# Substitutions in a nanobody designed against an H15 domain-containing protein

The target was an H15 domain-containing protein from Methanomassiliicoccales.

Target sequence: MTLGPTAFILEFVRTHSGVTSRQICDAYSEHLGHRCNHASMTTRLKMLSMQQRIVRGGMPGRYIYSGVKE

Starting nanobody, numbered sequentially rather than by an antibody scheme: QVQLQESGGGLVQPGGSLRLSCAASGSISRMLFMGWYRQTPGNQRELVATILSSGSKLYADSLKGRFTISRENAENTVYLQMNSLKPEDTAIYYCKYVQFSSGGKLETYWGQGTQVTVSS

The predicted pose of the binder on its target:
């Protein structure tokens, strides 16, 4: 199975709760083997949170992300 | 410090199979993922496959399902089963181990690489 950034994010936050956008971006960059764009990652995380596919917690400047619970 | 020992490379004919192994030891904490990457001369290392701590398996688009990554939970060892090998699979294959440090930053460790050569 090949994963794009959305699929990676969903799997990563499902297993690593309460992670920041920087942590997700760094993990995705390590997965790819080259740097991802943090601004693009932040935009995608916001979109996924608005779609209720991930959970955003914390406060502005300190957002954390987690998987959707069953 | 985490140390990685790779093995299983070698010379095979087209259509053959190989299984690469990578064992992680040392200052092991909670793994985020382990993976395999490959490199040909003059090129950057490219993703082959990763396996997350959950067991989820992630593959590069280009592999067409010929490779399978797996993990031995008790031994921090990952394997790459390579089937239906083609000459274009010739490369040095590197193992990578990634974990969080106590400060929340990523720590990345690489193996020395093992040569895989597919030729008639």
């Amino acid at each position: 199975m090949t994963l794009g950034p959305t699929a990676f994010i969903l799997e990563f936050v499902r297993t690593h709760s309460g992670v920041t956008s920087r942590q997700i971006c760094d993990a995705y960059s390590e997965h790819l083997g080259h740097r991802c764009n943090h601004a693009s990652m932040t935009t995608r995380l916001k979109m996924l949170s608005m779609q209720q596919r991930i959970v955003r917690g914390g406060m502005p400047g300190r957002y954390i992300y987690s998987g959707v619970k069953e | 410090q985490v140390q990685l020992q790779e093995s299983g490379g070698g010379l095979v004919q087209p259509g053959g199979s190989l299984r690469l192994s990578c064992a992680a030891s040392g200052s092991i904490s909670r793994m985020l993922f382990m993976g395999w990457y490959r490199q040909t001369p003059g090129n950057q290392r490219e993703l082959v496959a990763t396996i997350l701590s959950s067991g989820s398996k992630l593959y590069a688009d280009s592999l067409k399902g010929r490779f399978t990554i797996s993990r031995e939970n008790a031994e921090n060892t990952v394997y790459l089963q390579m089937n239906s090998l083609k000459p274009e699979d010739t490369a040095i294959y590197y193992c990578k181990y990634v974990q969080f440090s106590s400060g929340g930053k990523l720590e990345t460790y690489w193996g020395q690489g093992t040569q895989v050569t597919v030729s008639s």

All structures and binding outcomes here were predictions, with no measurements behind them.

## L to Q at position 52

Substituting L to Q at position 52, in CDR2, was predicted to be harmful, so the starting design remained the incumbent. Neither sequence could be placed reliably on the target, leaving no contacts to explain the difference.

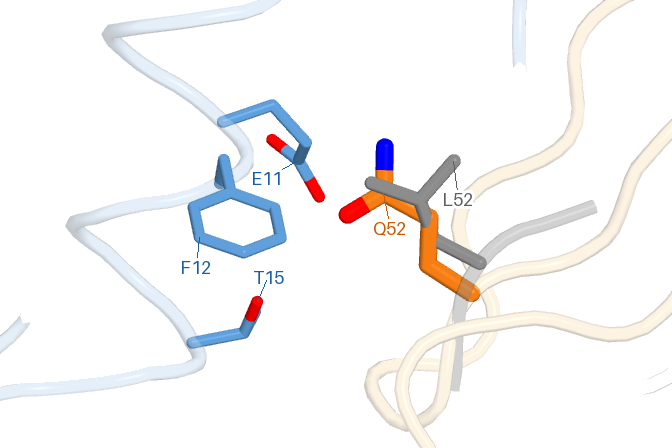
L to Q at binder position 52, with the old side chain in gray, the new one in orange and target E11, F12 and T15 in blue. Dashes in these pictures mark polar contacts in a single prediction; only those that persist from model to model count as bonds in the text.

## S to F at position 56

The substitution S to F at position 56, in CDR2, was predicted to be very helpful, and this variant became the incumbent. The nanobody now took a defined position, with its F56 against target E11. The ring probably supplied a broad packing surface that serine lacked, one that suits the nonpolar stem of a glutamate.

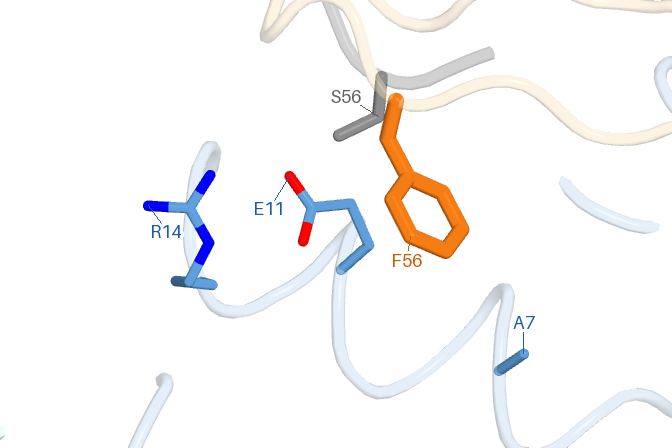
S to F at binder position 56, with target A7, E11 and R14.

## L to I at position 32

In CDR1, L to I at position 32 was predicted to be helpful and was carried forward. Leucine had rested against target F12 and H16, whereas isoleucine met only F12. The backbone of binder M31 gained a hydrogen bond to target H16, and binder V98 reached target E30, although binder F33 lost target F8. The differently branched side chain may have let the neighbouring backbone settle against the target.

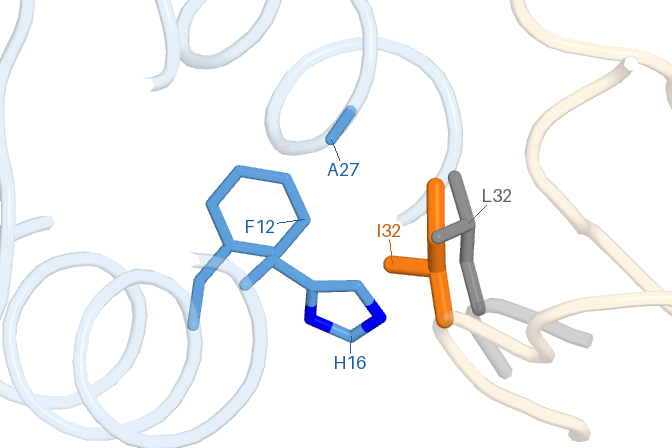
L to I at binder position 32, with target F12, H16 and A27.

## F to R at position 33

A variant with F to R at position 33, in CDR1, was predicted to be severely harmful to binding and was dropped. The phenylalanine had lain against target E30 and H31; with arginine, no reliable binding mode emerged. A positive charge near the glutamate apparently could not replace the packing of the ring.

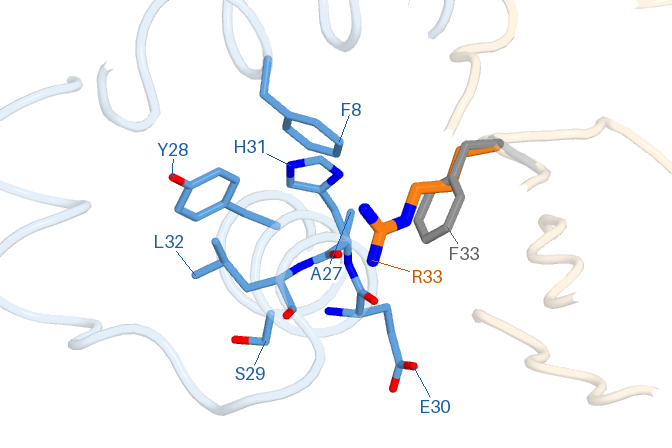
F to R at binder position 33, overlaid on the incumbent's pose, with target residues including F8, E30 and H31.

## T to Y at position 50

The change of T to Y at position 50, in CDR2, was predicted to be very harmful and was not kept. Both side chains touched target H31 and hydrogen-bonded to it. However, binder Y37 lost its packing against that histidine and its hydrogen bonds to the backbone of target E30 and H31. The larger ring probably disturbed this framework contact, a loss that new contacts from binder R30, I32 and S53 did not offset.

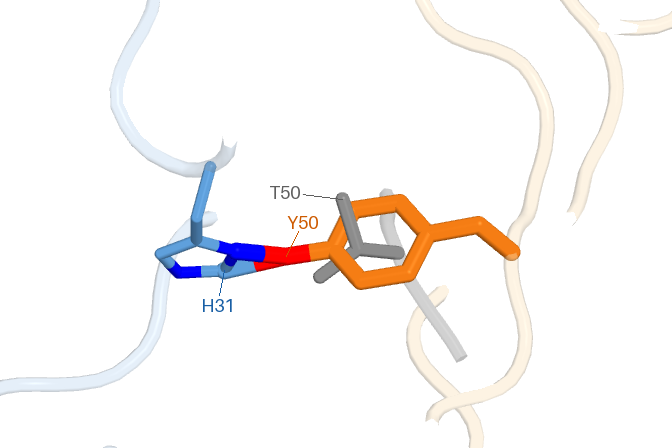
T to Y at binder position 50, with target H31.

## R to I at position 30

In CDR1, R to I at position 30 was predicted to be harmless but no improvement, and the incumbent stood. Either side chain only grazed target H16, suggesting that the charge contributed little. Binder V98 lost its contact with target E30 without evident cost.

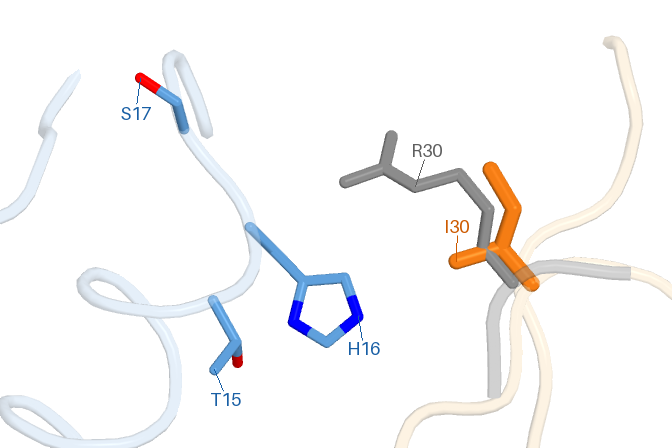
R to I at binder position 30, with target T15, H16 and S17.

## V to T at position 98

A harmful effect was predicted for V to T at position 98, in CDR3, so valine stayed. Both residues sat against target E30, but in the variant binder T108 no longer packed against that glutamate, while binder I32 gained target A27. Threonine resembles valine in shape, so the cost may have come from putting a hydroxyl where a methyl group fitted better.

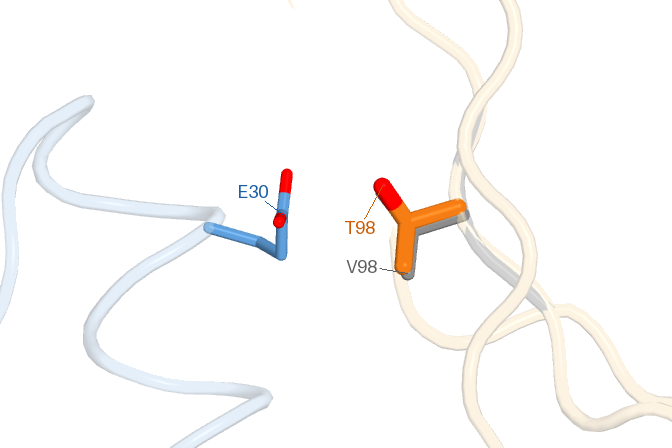
V to T at binder position 98, with target E30.

## L to W at position 52

Substituting L to W at position 52 was predicted to be strongly harmful, and the variant was set aside. Leucine had contacted target F8 and E11; tryptophan kept F8 but exchanged E11 for H31. Binder Y37, F56 and L58 lost their packing against target H31, A7 and F8, respectively, while new contacts formed with target L3 and E30. The bulky indole seemed to have shifted the surrounding interface.

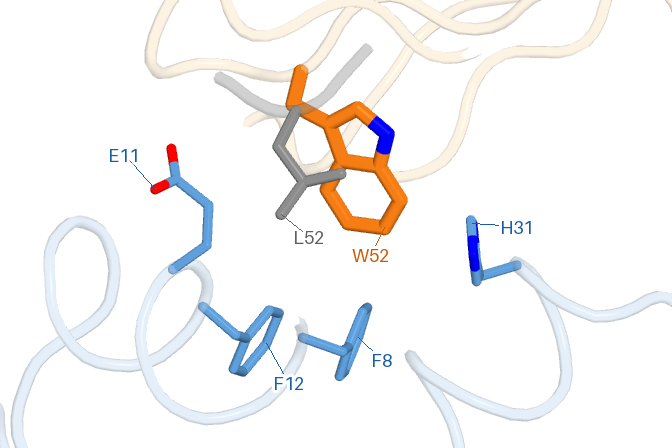
L to W at binder position 52, with target F8, E11, F12 and H31.

## F to V at position 33

The prediction for F to V at position 33 was that it would be very harmful, and phenylalanine was retained. Without the ring that had covered target E30 and H31, the nanobody could not be positioned with confidence. Since arginine had also failed, the site probably needed a large, flat side chain, and hydrophobicity alone was not enough.

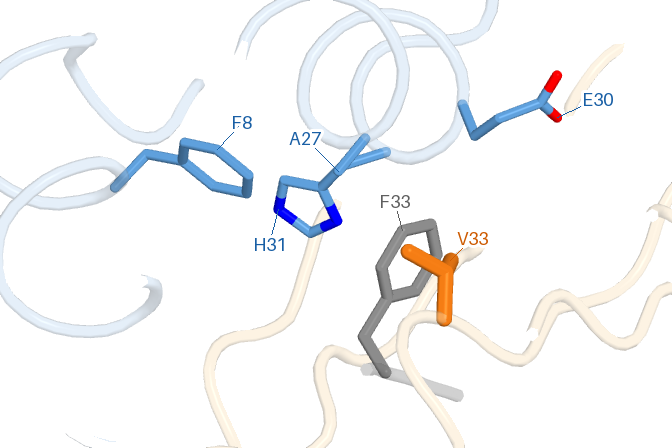
F to V at binder position 33, with target F8, A27, E30 and H31.

## L to Y at position 52

The substitution L to Y at position 52 was predicted to be highly harmful and was discarded. Tyrosine still met target F8 and added a hydrogen bond to target H31, but gave up target E11. Binder Y37 lost its hold on target E30 and H31, although binder I32 and L106 gained contacts. As with tryptophan, an aromatic ring here appeared to reach toward the histidine at the expense of existing interactions.

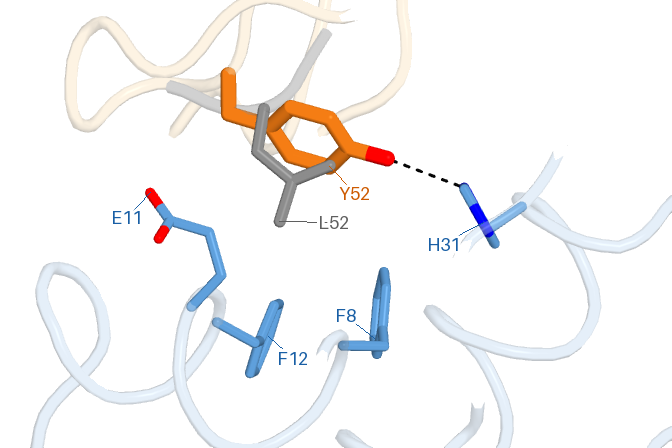
L to Y at binder position 52, with target F8, E11, F12 and H31.

## L to M at position 52

Changing L to M at position 52 was predicted to be harmless, leaving the variant about level with the incumbent, which stayed. Methionine preserved the contacts with target F8 and E11 and also reached F12. Taken with the glutamine and aromatic variants, this suggested a preference for a medium-sized, nonpolar side chain without a ring.

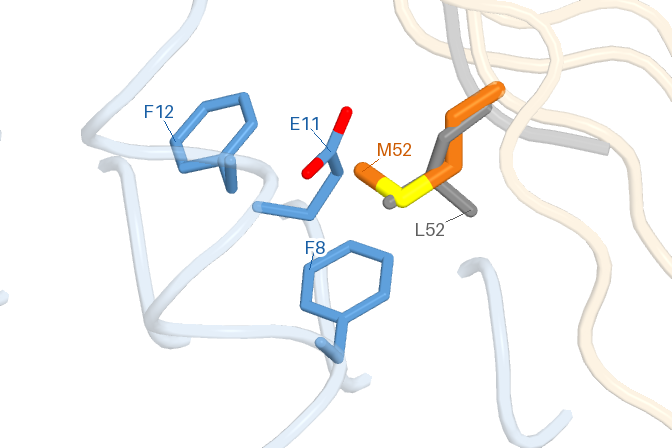
L to M at binder position 52, with target F8, E11 and F12.

## K to Y at position 96

In CDR3, K to Y at position 96 was predicted to be severely harmful and was rejected. The lysine had lain along target E30, forming a salt bridge with its side chain and a hydrogen bond to its backbone. The tyrosine variant had no dependable placement, probably because a bulky neutral ring could not reproduce that charge pairing.

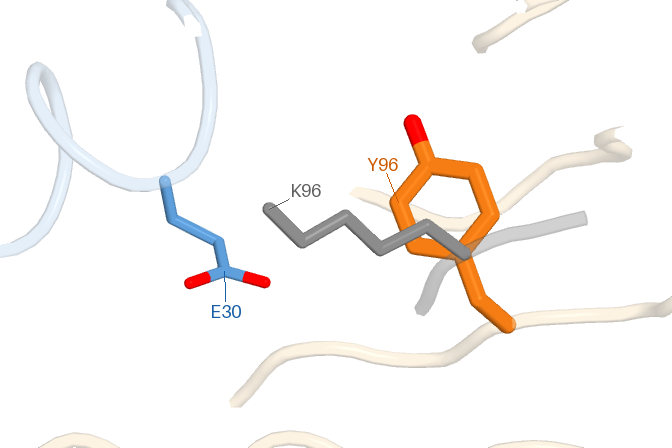
K to Y at binder position 96, with target E30.

## R to Q at position 30

The substitution R to Q at position 30 was predicted to be neutral and was not adopted. Arginine's marginal contact with target H16 gave way to no consistent contact at all, again implying a minor role for this side chain. Elsewhere, binder D61 came to rest against target T2 without apparent benefit.

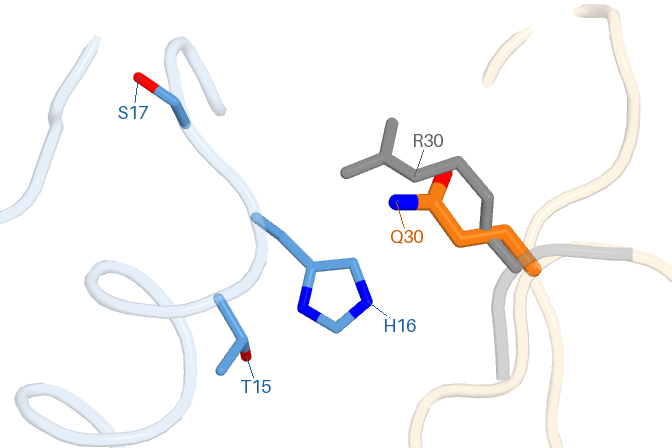
R to Q at binder position 30, with target T15, H16 and S17.

## T to E at position 108

A strongly harmful effect was predicted for T to E at position 108, in CDR3, and the incumbent was unchanged. Threonine had both touched and hydrogen-bonded to target E30, whereas the variant yielded no trustworthy complex. The likely cause was repulsion between the two carboxylates, together with the loss of a hydrogen-bond donor.

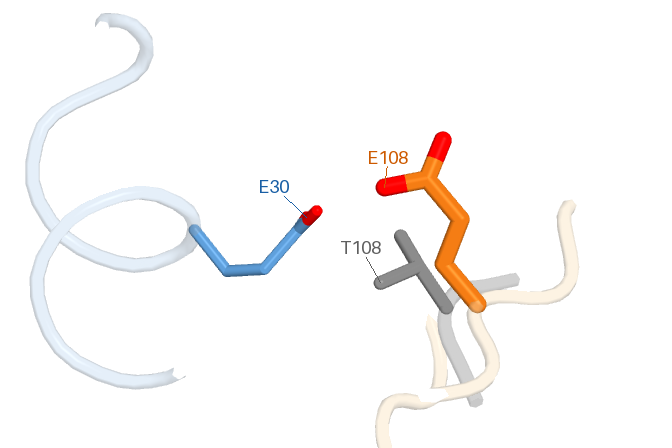
T to E at binder position 108, with target E30.

## L to V at position 106

In CDR3, L to V at position 106 was predicted to be helpful, making this variant the incumbent. Valine kept leucine's contacts with target D26 and A27. The gains lay elsewhere: binder I32 reached target A27, and binder S53 formed a hydrogen bond to target H16. The shorter side chain may have allowed closer seating, although the I32 contact had also appeared in poorer variants and was no guarantee of improvement.

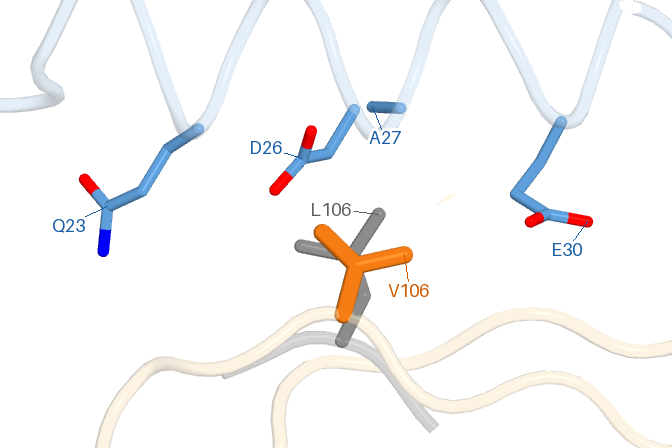
L to V at binder position 106, with target Q23, D26, A27 and E30.

## F to L at position 56

Substituting F to L at position 56 was predicted to be harmful, so phenylalanine remained. Both residues lay against target A7 and E11. With leucine, binder S54 gained packing against target E11, but binder S53 lost its hydrogen bonds to target T15 and H16. The ring, favored over both serine and leucine, may have held CDR2 in a position that supported those bonds.

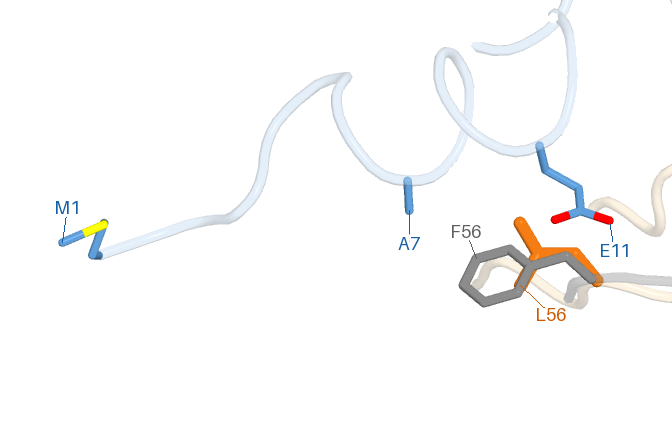
F to L at binder position 56, with target M1, A7 and E11.

## F to Y at position 100

The change of F to Y at position 100, in CDR3, was predicted to be very harmful and was not retained. Phenylalanine had nestled among target F12, H16, V19 and Q23, of which tyrosine kept only F12 and H16. Binder S53 also lost its hydrogen bond to target H16. The added hydroxyl probably lacked room or a polar partner, displacing the ring.

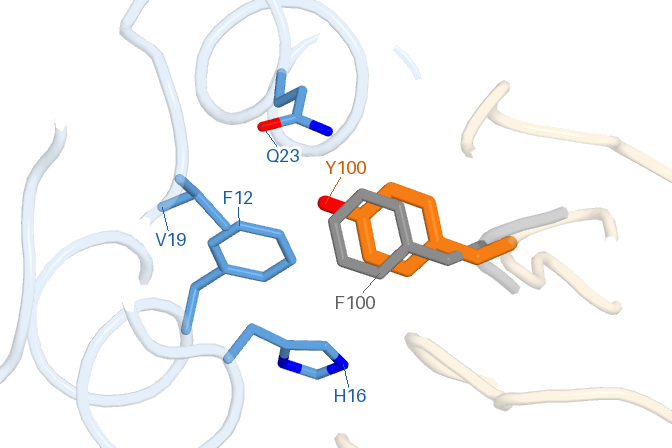
F to Y at binder position 100, with target F12, H16, V19 and Q23.

## R to N at position 30

The substitution R to N at position 30 was predicted to be harmless, with no gain to displace the incumbent. Asparagine hydrogen-bonded to target H16, which arginine had only brushed, but binder S53 lost its bond to the same histidine. The gain and loss may have cancelled.

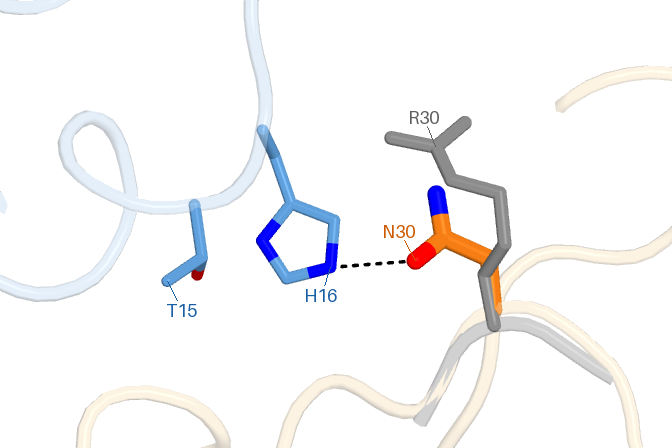
R to N at binder position 30, with target T15 and H16.

## L to I at position 32, S to F at position 56 and L to V at position 106 together

The best design carried these three substitutions. It was predicted to be far better than the starting nanobody, and its interface was modelled with confidence.

Best design: QVQLQESGGGLVQPGGSLRLSCAASGSISRMIFMGWYRQTPGNQRELVATILSSGFKLYADSLKGRFTISRENAENTVYLQMNSLKPEDTAIYYCKYVQFSSGGKVETYWGQGTQVTVSS

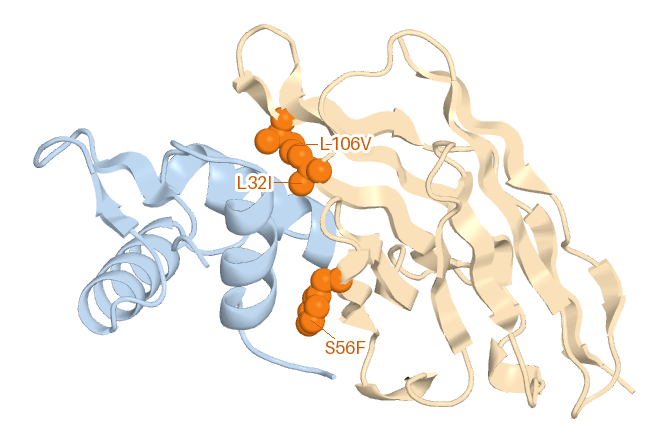
The whole complex, with the target in pale blue, the binder in pale orange and the substituted binder side chains I32, F56 and V106 as orange spheres.

The predictions favored a binder that surrounded target E30 and H31. The glutamate was best served by a positive charge at binder position 96, a small hydrogen-bond donor at 108 and nonpolar valine at 98. An aromatic ring at binder position 33 covered both target residues, while compact T50 bonded to the histidine and appeared to leave framework Y37 room to reach the target backbone.

Along the target surface from A7 to H16, the predictions favored closely fitted nonpolar side chains on the binder: phenylalanine at 56 and 100, leucine or methionine at 52, and isoleucine at 32. Binder S53 and S54 added hydrogen bonds, although neither was varied. Against target D26 and A27, valine was preferred to leucine at binder position 106. Binder position 30 tolerated every replacement tried and gained from none.

The changes to avoid in the binder, according to the predictions, were bulky rings at 50, 52 or 96, removal of the ring at 33 or 56, added polarity at 52, 98 or 100, and a negative charge at 108, beside target E30.